Our target is the DPH4 homolog from Psyllidae, or possibly one domain of it: MNHFEILNCNVNSTLEEIKENYKSLILKYHPDKNSEHQEMFLKINEAWNILKDEKERKLYESQLLSQQQTHMNIYKSVSLSDMEHKGESQMFTYPCRCGAEFCIEEQDTEGDSSDDNILIACDTCSLLLEITAR

Our starting design is a minibinder of 70 residues: SRRMMYIYYYLQTYVVVREARRDLEEGRPVDKEYVELMLEYLEIIKGVKYLGGLRRLRKRVEDILEILNQ

Co-folded model of the target and the binder:
């Protein structure tokens, strides 16, 4: 459950709505009433501490959206040698299924990134191409 | 995770740029402040080695903002 769900609200809820739900939930799950509620009580307080602060709330919303988009839409994984080298523009290209091209500058293919492959998005459809070092 | 957060900022910037260009081409209003927010996203992901084309993507954001400032 995300922090909004713990407080029985959503990303469109106002601070006042979140605060009223927090007050109600903290009374319901107070550990003095039932020791089995302690884990939920801690989660309620954690959620409130994040959502009561506008800066922390905005950061959390960004993280939450990222998690909802965890299924990256990778079109293909290719090596740099599979891409067309356009030396006149210092670019590598690879065709996207949408008819446009993935484009990466030569300078972006250099360096010591042996731990991770490079991702590039299509300008037109935002599919991802993964470029392997091999 | 931090990696997923960076990929989100990266992809969101591409989406916002694409929609803004489409809106401009079709004569619809563009939310300038939302396009400006993409500059903040690009600053957050600056130097992330596994994300390609960041310089070119920033140029595309700046080109849209130049049009909107006219």
């Amino acid at each position: 459950m995300n922090h909004f769900e713990i407080l029985n609200c959503n990303v469109n809820s106002t601070l006042e709505e979140i605060k009223e739900n927090y007050k109600s939930l903290i009374l319901k799950y107070h550990p003095d009433k039932n020791s089995e509620h302690q884990e939920m009580f801690l989660k309620i307080n954690e959620a409130w501490n994040i959502l009561k602060d506008e800066k922390e709330r905005k950061l959390y919303e960004s993280q939450l959206l990222s998690q909802q988009q965890t299924h990256m839409n990778i079109y293909k994984s290719v090596s740099l040698s599979d891409m067309e080298h356009k030396g006149e523009s210092q670019m590598f290209t690879y065709p996207c299924r949408c008819g446009a091209e993935f484009c990466i500058e030569e300078q972006d293919t250099e360096g010591d990134s042996s731990d991770d492959n490079i991702l590039i998005a299509c300008d037109t459809c935002s599919l991802l191409l993964e470029i392997t070092a091999r | 995770s931090r990696r997923m957060m960076y990929i989100y900022y990266y992809l969101q910037t591409y989406v916002v740029v694409r929609e803004a260009r489409r809106d401009l081409e079709e004569g619809r209003p563009v939310d300038k402040e939302y396009v400006e927010l993409m500059l903040e996203y690009l600053e957050i992901i600056k130097g992330v080695k596994y994300l390609g084309g960041l310089r070119r993507l920033r140029k595309r954001v700046e080109d849209i903002l130049e049009i909107l400032n006219q």

Let's begin with the site. The binder's first helix lays Met4, Ile7 and Leu11 against a hydrophobic patch formed by target Met72, Leu119 and Leu128. Binder Tyr10, Tyr14 and Arg18 follow the target chain from Leu119 to Ser126. In a binder loop, Tyr50 and Gly52 make backbone hydrogen bonds with target Leu119, while arginines on the third helix pair with target Glu105 and Asp123.

Every structure and every effect on binding here is computed by a prediction model, and none is measured. Each design edits the best binder so far, which we call the parent.

We start with Q12H+Y34R. Neither binder Gln12, on the first helix, nor Tyr34, on the second, has a lasting contact with the target. The pair is predicted to be favorable for binding, and this design becomes the parent. The binder shifts, its Arg34 forming a salt bridge with target Glu56, which His12 also grazes. The new charge pairing may explain the gain, but we cannot credit either edit alone.

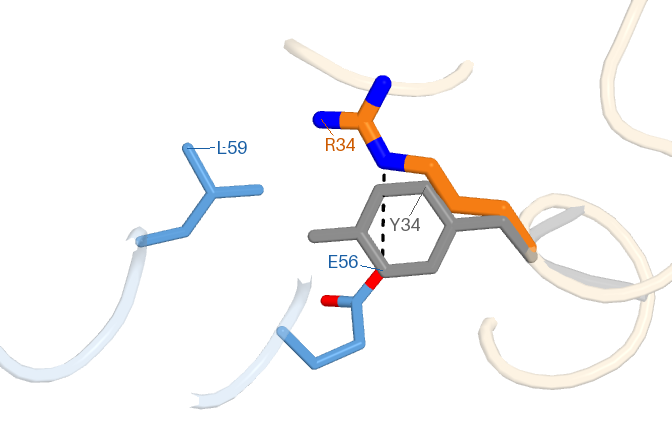
Y34R near target Glu56 and Leu59, with the old binder overlaid on the new pose, the old side chain gray, the new one orange and target residues blue. Here and below, any dashes link polar atoms that lie close in one sampled model; a bond that most other predictions lack is treated as absent in the text.

Y14M replaces a first-helix tyrosine that rests on target Ala121, Cys122 and Asp123. With this edit, the binder's predicted hold on the target loosens, so we keep the tyrosine. Methionine still reaches Ala121 and Asp123 but loses Cys122. A broad, rigid ring probably covers this stretch better than a flexible chain.

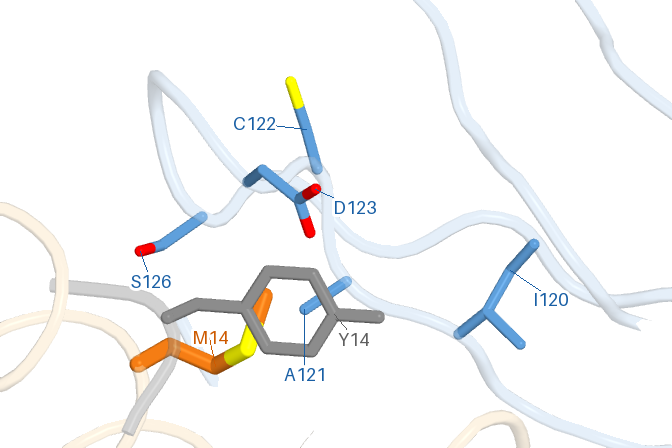
Y14M beside target Ala121, Cys122 and Asp123.

On the same helix, Y8Q changes a tyrosine that only brushes target Ile50 and Gln63. Following this edit, the modelled complex is more stable, and we carry it forward. Binder Gln8 itself just skims target Gln63, but the binder repositions, and its His12 now hydrogen-bonds to target Ser62 and leans on Gln63. Removing a bulky, little-used ring may let the helix settle more snugly.

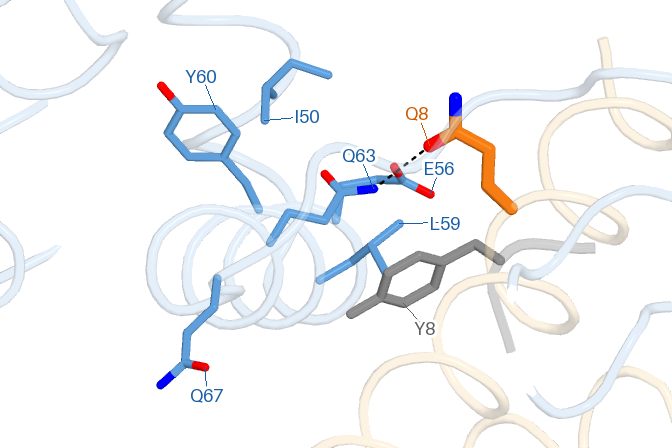
Y8Q with surrounding target residues, including Ile50 and Gln63.

Now take Y41A, on the second helix, where the tyrosine lies against target Leu59 and hydrogen-bonds to its backbone. The edit is computed to favor binding, and it joins the parent. Alanine gives up the hydrogen bond but still meets Leu59, and binder Gln8 gains a hydrogen bond to the backbone of target Thr70. A methyl group seems sufficient here, and may leave room for a better fit elsewhere.

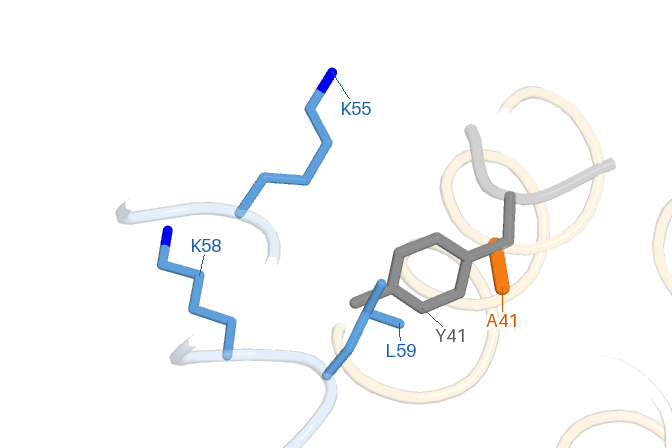
Y41A facing target Lys55, Lys58 and Leu59.

Y9F removes the hydroxyl from a first-helix tyrosine that also sits against target Leu59. The binder's modelled grip loosens, and the edit is set aside. Phenylalanine contacts both Leu59 and Glu56 of the target, while binder Arg18 loses its hydrogen bond to target Gln68 and binder Tyr50 leaves target Asp116. A wholly nonpolar ring may be a poorer neighbor for the acidic Glu56, though the contacts do not settle the cause.

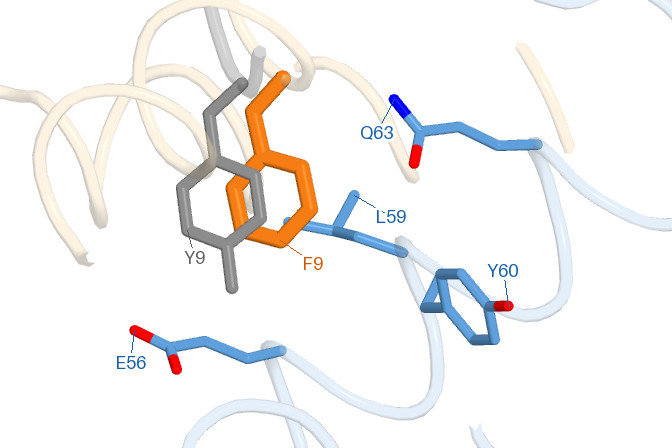
Y9F among target Glu56, Leu59, Tyr60 and Gln63.

Y9F+Y14H combines that edit beside target Leu59 with a change to the tyrosine covering target Ala121, Cys122 and Asp123. The complex is predicted to be less stable than with the parent, so both tyrosines stay. Binder Phe9 behaves as before, the same distant contacts disappear, and additions such as binder Met5 against target Ile50 do not compensate. Binder His14 reaches only target Ala121. That fits a need for a large ring, but Y9F is unfavorable alone, so histidine's share is unknown.

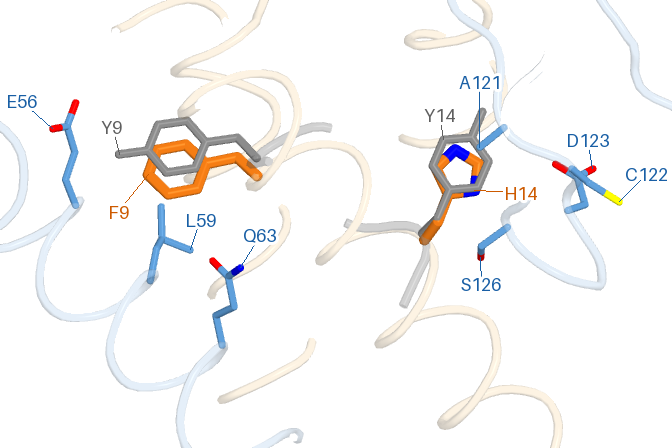
Y9F+Y14H with target Glu56, Leu59 and the stretch from Ala121 to Asp123.

Next comes Q8L+R60G. Binder Gln8 hydrogen-bonds to target Thr70, and binder Arg60, on the third helix, lies against target Asp123 in a salt bridge. Together the edits are predicted to be neutral for binding, and the parent stands. Leucine makes nonpolar contact with Thr70, glycine lets go of the target, and binder Glu19 gains a hydrogen bond to the backbone of target Gln67. Either the lost polar contacts matter little, or gains offset losses.

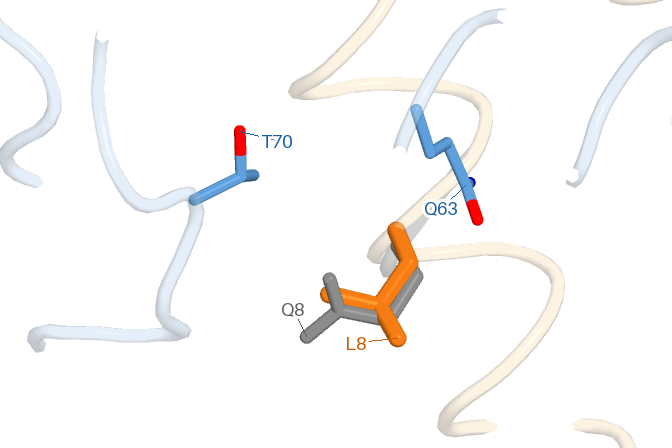
Q8L next to target Gln63 and Thr70.

E25R reverses the charge of a first-helix residue that does not engage the target. The computed hold is essentially unchanged, and we keep the glutamate. Arginine finds no partner either, which probably explains the result. Notice that binder Gln8 loses its bond to the backbone of target Thr70 at no evident cost.

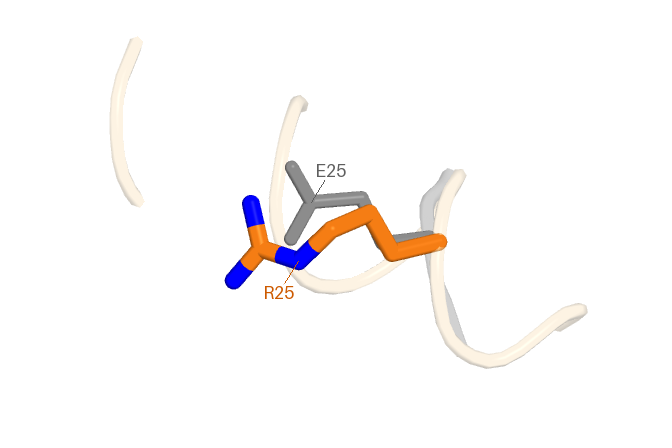
E25R, with no target residue near enough to draw.

P29S changes a loop proline that also sits away from the interface. Following this edit, the predicted complex is about equally stable, so the parent is retained. Serine stays clear of the target too, and the loop apparently does not depend on proline's rigidity.

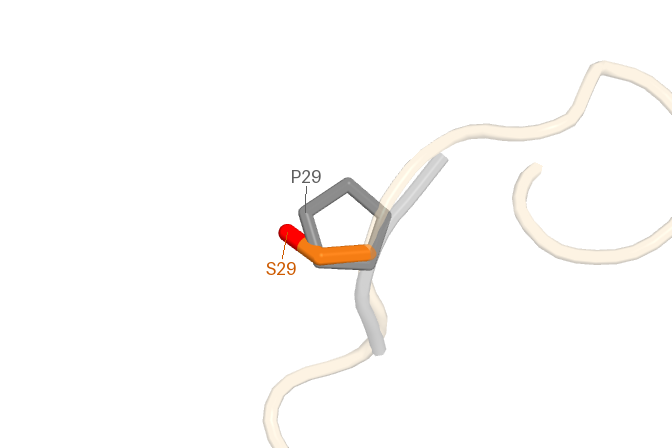
P29S, with no target residue in drawing range.

Consider R18M+M38A. Binder Arg18 rests on target Thr124 and hydrogen-bonds to its backbone, as well as to target Gln68 and Ser126. Binder Met38, on the second helix, lightly touches target Leu59 and Ser62. The combination is predicted to be unfavorable for binding, and we drop it. Binder Met18 still lies on target Thr124 but makes none of those hydrogen bonds, and Ala38 falls out of reach. Binder Gln8, Glu40 and Tyr50 lose contacts as well. Removing arginine's charged tip is a plausible cause, although the smaller residue at 38 could contribute.

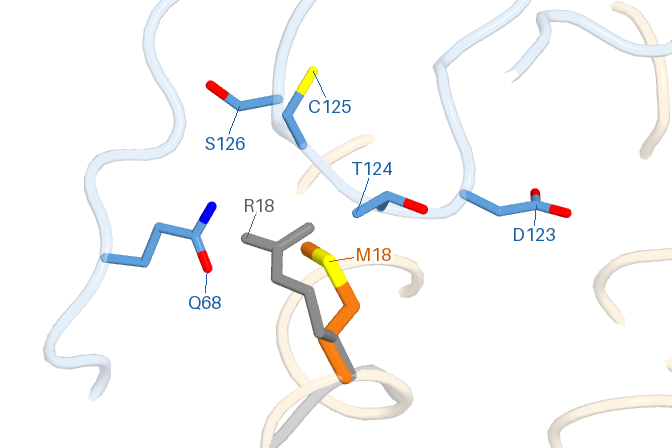
R18M near target Gln68, Thr124 and Ser126.

K49R changes a loop lysine that forms a salt bridge with target Asp112. The binder's expected hold is about the same, and lysine stays. Arginine loses that bridge and only grazes target Asp115 and Ile118, while binder Tyr50 comes off target Asp116. This suggests that neither lost contact is essential.

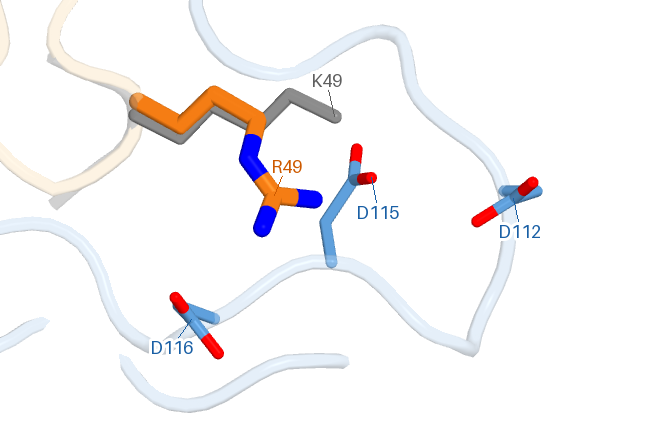
K49R beside target Asp112, Asp115 and Asp116.

In L51Y+R55K, we change a loop leucine that brushes target Ile118 and Leu119, and a third-helix arginine that pairs with target Glu105 and rests on Gln107. The modelled complex is less stable, so neither edit is kept. Tyrosine makes only the same glancing contacts as leucine, and lysine merely skims Glu105 and Gln107. Poorer contact at 55 or unhelpful bulk at 51 could be responsible, and this design cannot separate them.

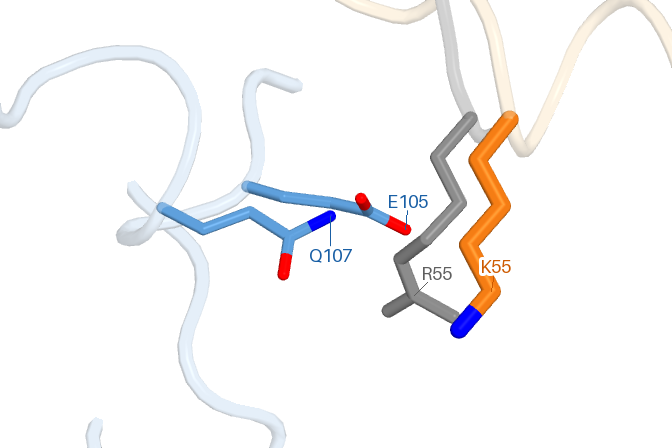
R55K opposite target Glu105 and Gln107.

K59R edits a third-helix lysine with no regular partner on the target. It is computed to be neutral for binding and is not carried forward. Binder Arg59 forms a salt bridge with target Glu105 as binder Arg55 loses its own, and hydrogen bonds from binder Gln8 and Gly53 also drop out. One arginine seems simply to take over from another.

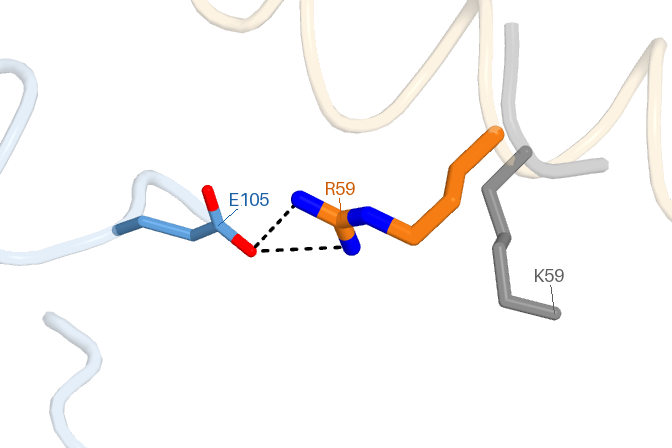
K59R with target Glu105.

On the same helix, R56V replaces an arginine that is salt-bridged to target Asp123. The predicted hold hardly changes, and we stay with the parent. Valine sits against target Glu105 instead, and binder Tyr50 again leaves target Asp116. Binder Arg60 still pairs with Asp123 on the target, which may make the bridge from position 56 dispensable.

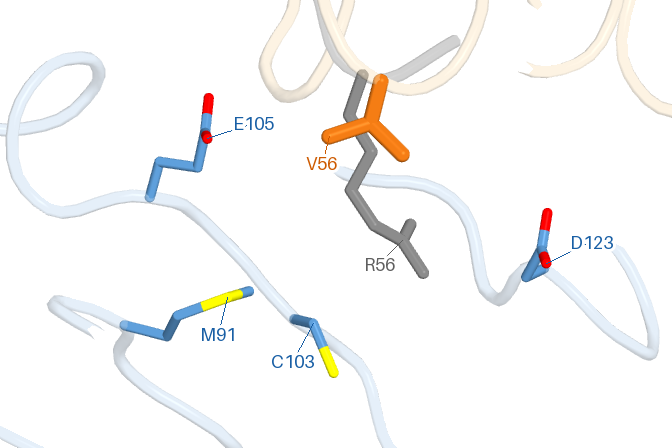
R56V among target Met91, Cys103, Glu105 and Asp123.

R18K returns us to the arginine that hydrogen-bonds to target Gln68, Thr124 and Ser126. Following this edit, the computed complex is about as stable as before, and arginine remains. Lysine makes only light contact with target Thr124 and Cys125, while binder Arg56 and Arg60 gain contacts and Tyr50 loses its packing. Compare this with the methionine design: positive charge near the target's acidic Asp123 may matter more than the exact hydrogen bonds, though that design also carried M38A.

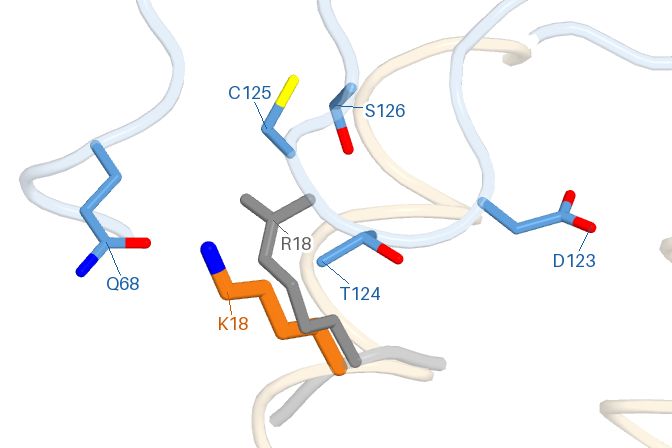
R18K near target Gln68, Thr124, Cys125 and Ser126.

V48A trims a loop valine that has no sustained contact with the target. The prediction is neutral for binding, so we keep valine. Alanine does not reach the target either, and binder Tyr50 once more parts from target Asp116. The side chain at 48 appears to contribute little.

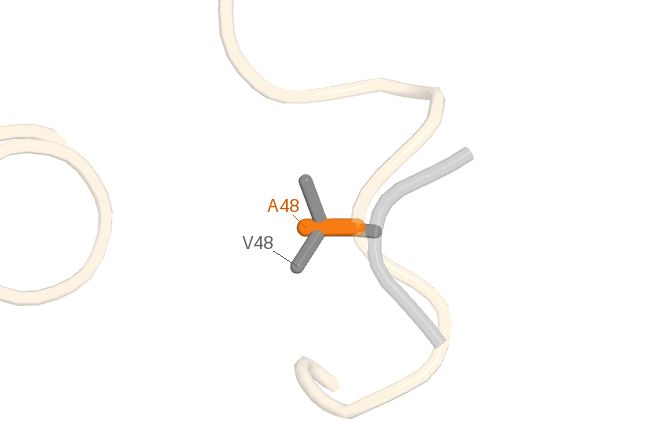
V48A, with no target residue close enough to show.

R60K alters the third-helix arginine that lies against target Asp123 and pairs with its charge. The binder's modelled hold is much the same, and the parent is unchanged. Lysine preserves the salt bridge without the packing, and binder Gln8 loses its bond to the backbone of target Thr70. Together with the earlier glycine design, this suggests a tolerant position.

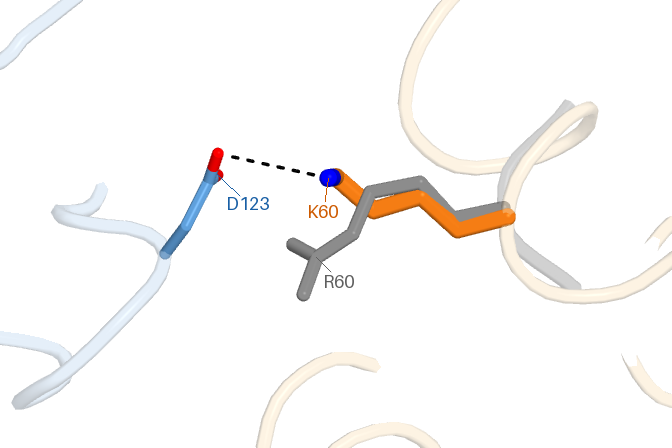
R60K beside target Asp123.

Our best design overall therefore carries Y8Q+Q12H+Y34R+Y41A. It is predicted to bind far better than the start, with a confidently modelled interface. Here is its sequence: SRRMMYIQYYLHTYVVVREARRDLEEGRPVDKERVELMLEALEIIKGVKYLGGLRRLRKRVEDILEILNQ

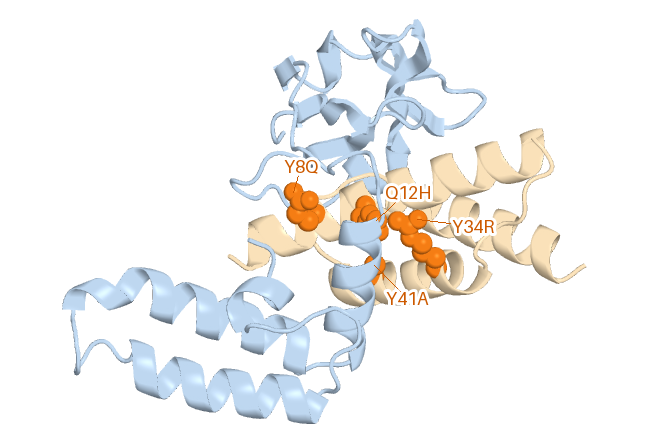
The whole final complex, with the target pale blue, the binder pale orange and the side chains that differ from the start as orange spheres.

So what does this target want from a binder? The predictions favor a design with hydrophobic residues at 4, 7 and 11 against target Met72, Leu119 and Leu128, a tyrosine at 10 on target Ala121, and backbone pairing from 50 and 52 to target Leu119. Those positions are never edited, so their importance is inferred from structure alone. The edits themselves support tyrosine at 9 against target Leu59, tyrosine at 14 across target Ala121 to Asp123, and probably a positive residue at 18.

The predictions also favor side chains smaller than tyrosine at 8 and 41, here glutamine and alanine. Histidine at 12 and arginine at 34 are favored as a pair. In the final model both hydrogen-bond to target Ser62, and the arginine also reaches target Ser66, having left Glu56. Positive residues on the third helix suit target Glu105 and Asp123, although individual salt bridges appear replaceable. The predictions advise against phenylalanine at 9, methionine and perhaps histidine at 14, and the combinations R18M+M38A and L51Y+R55K.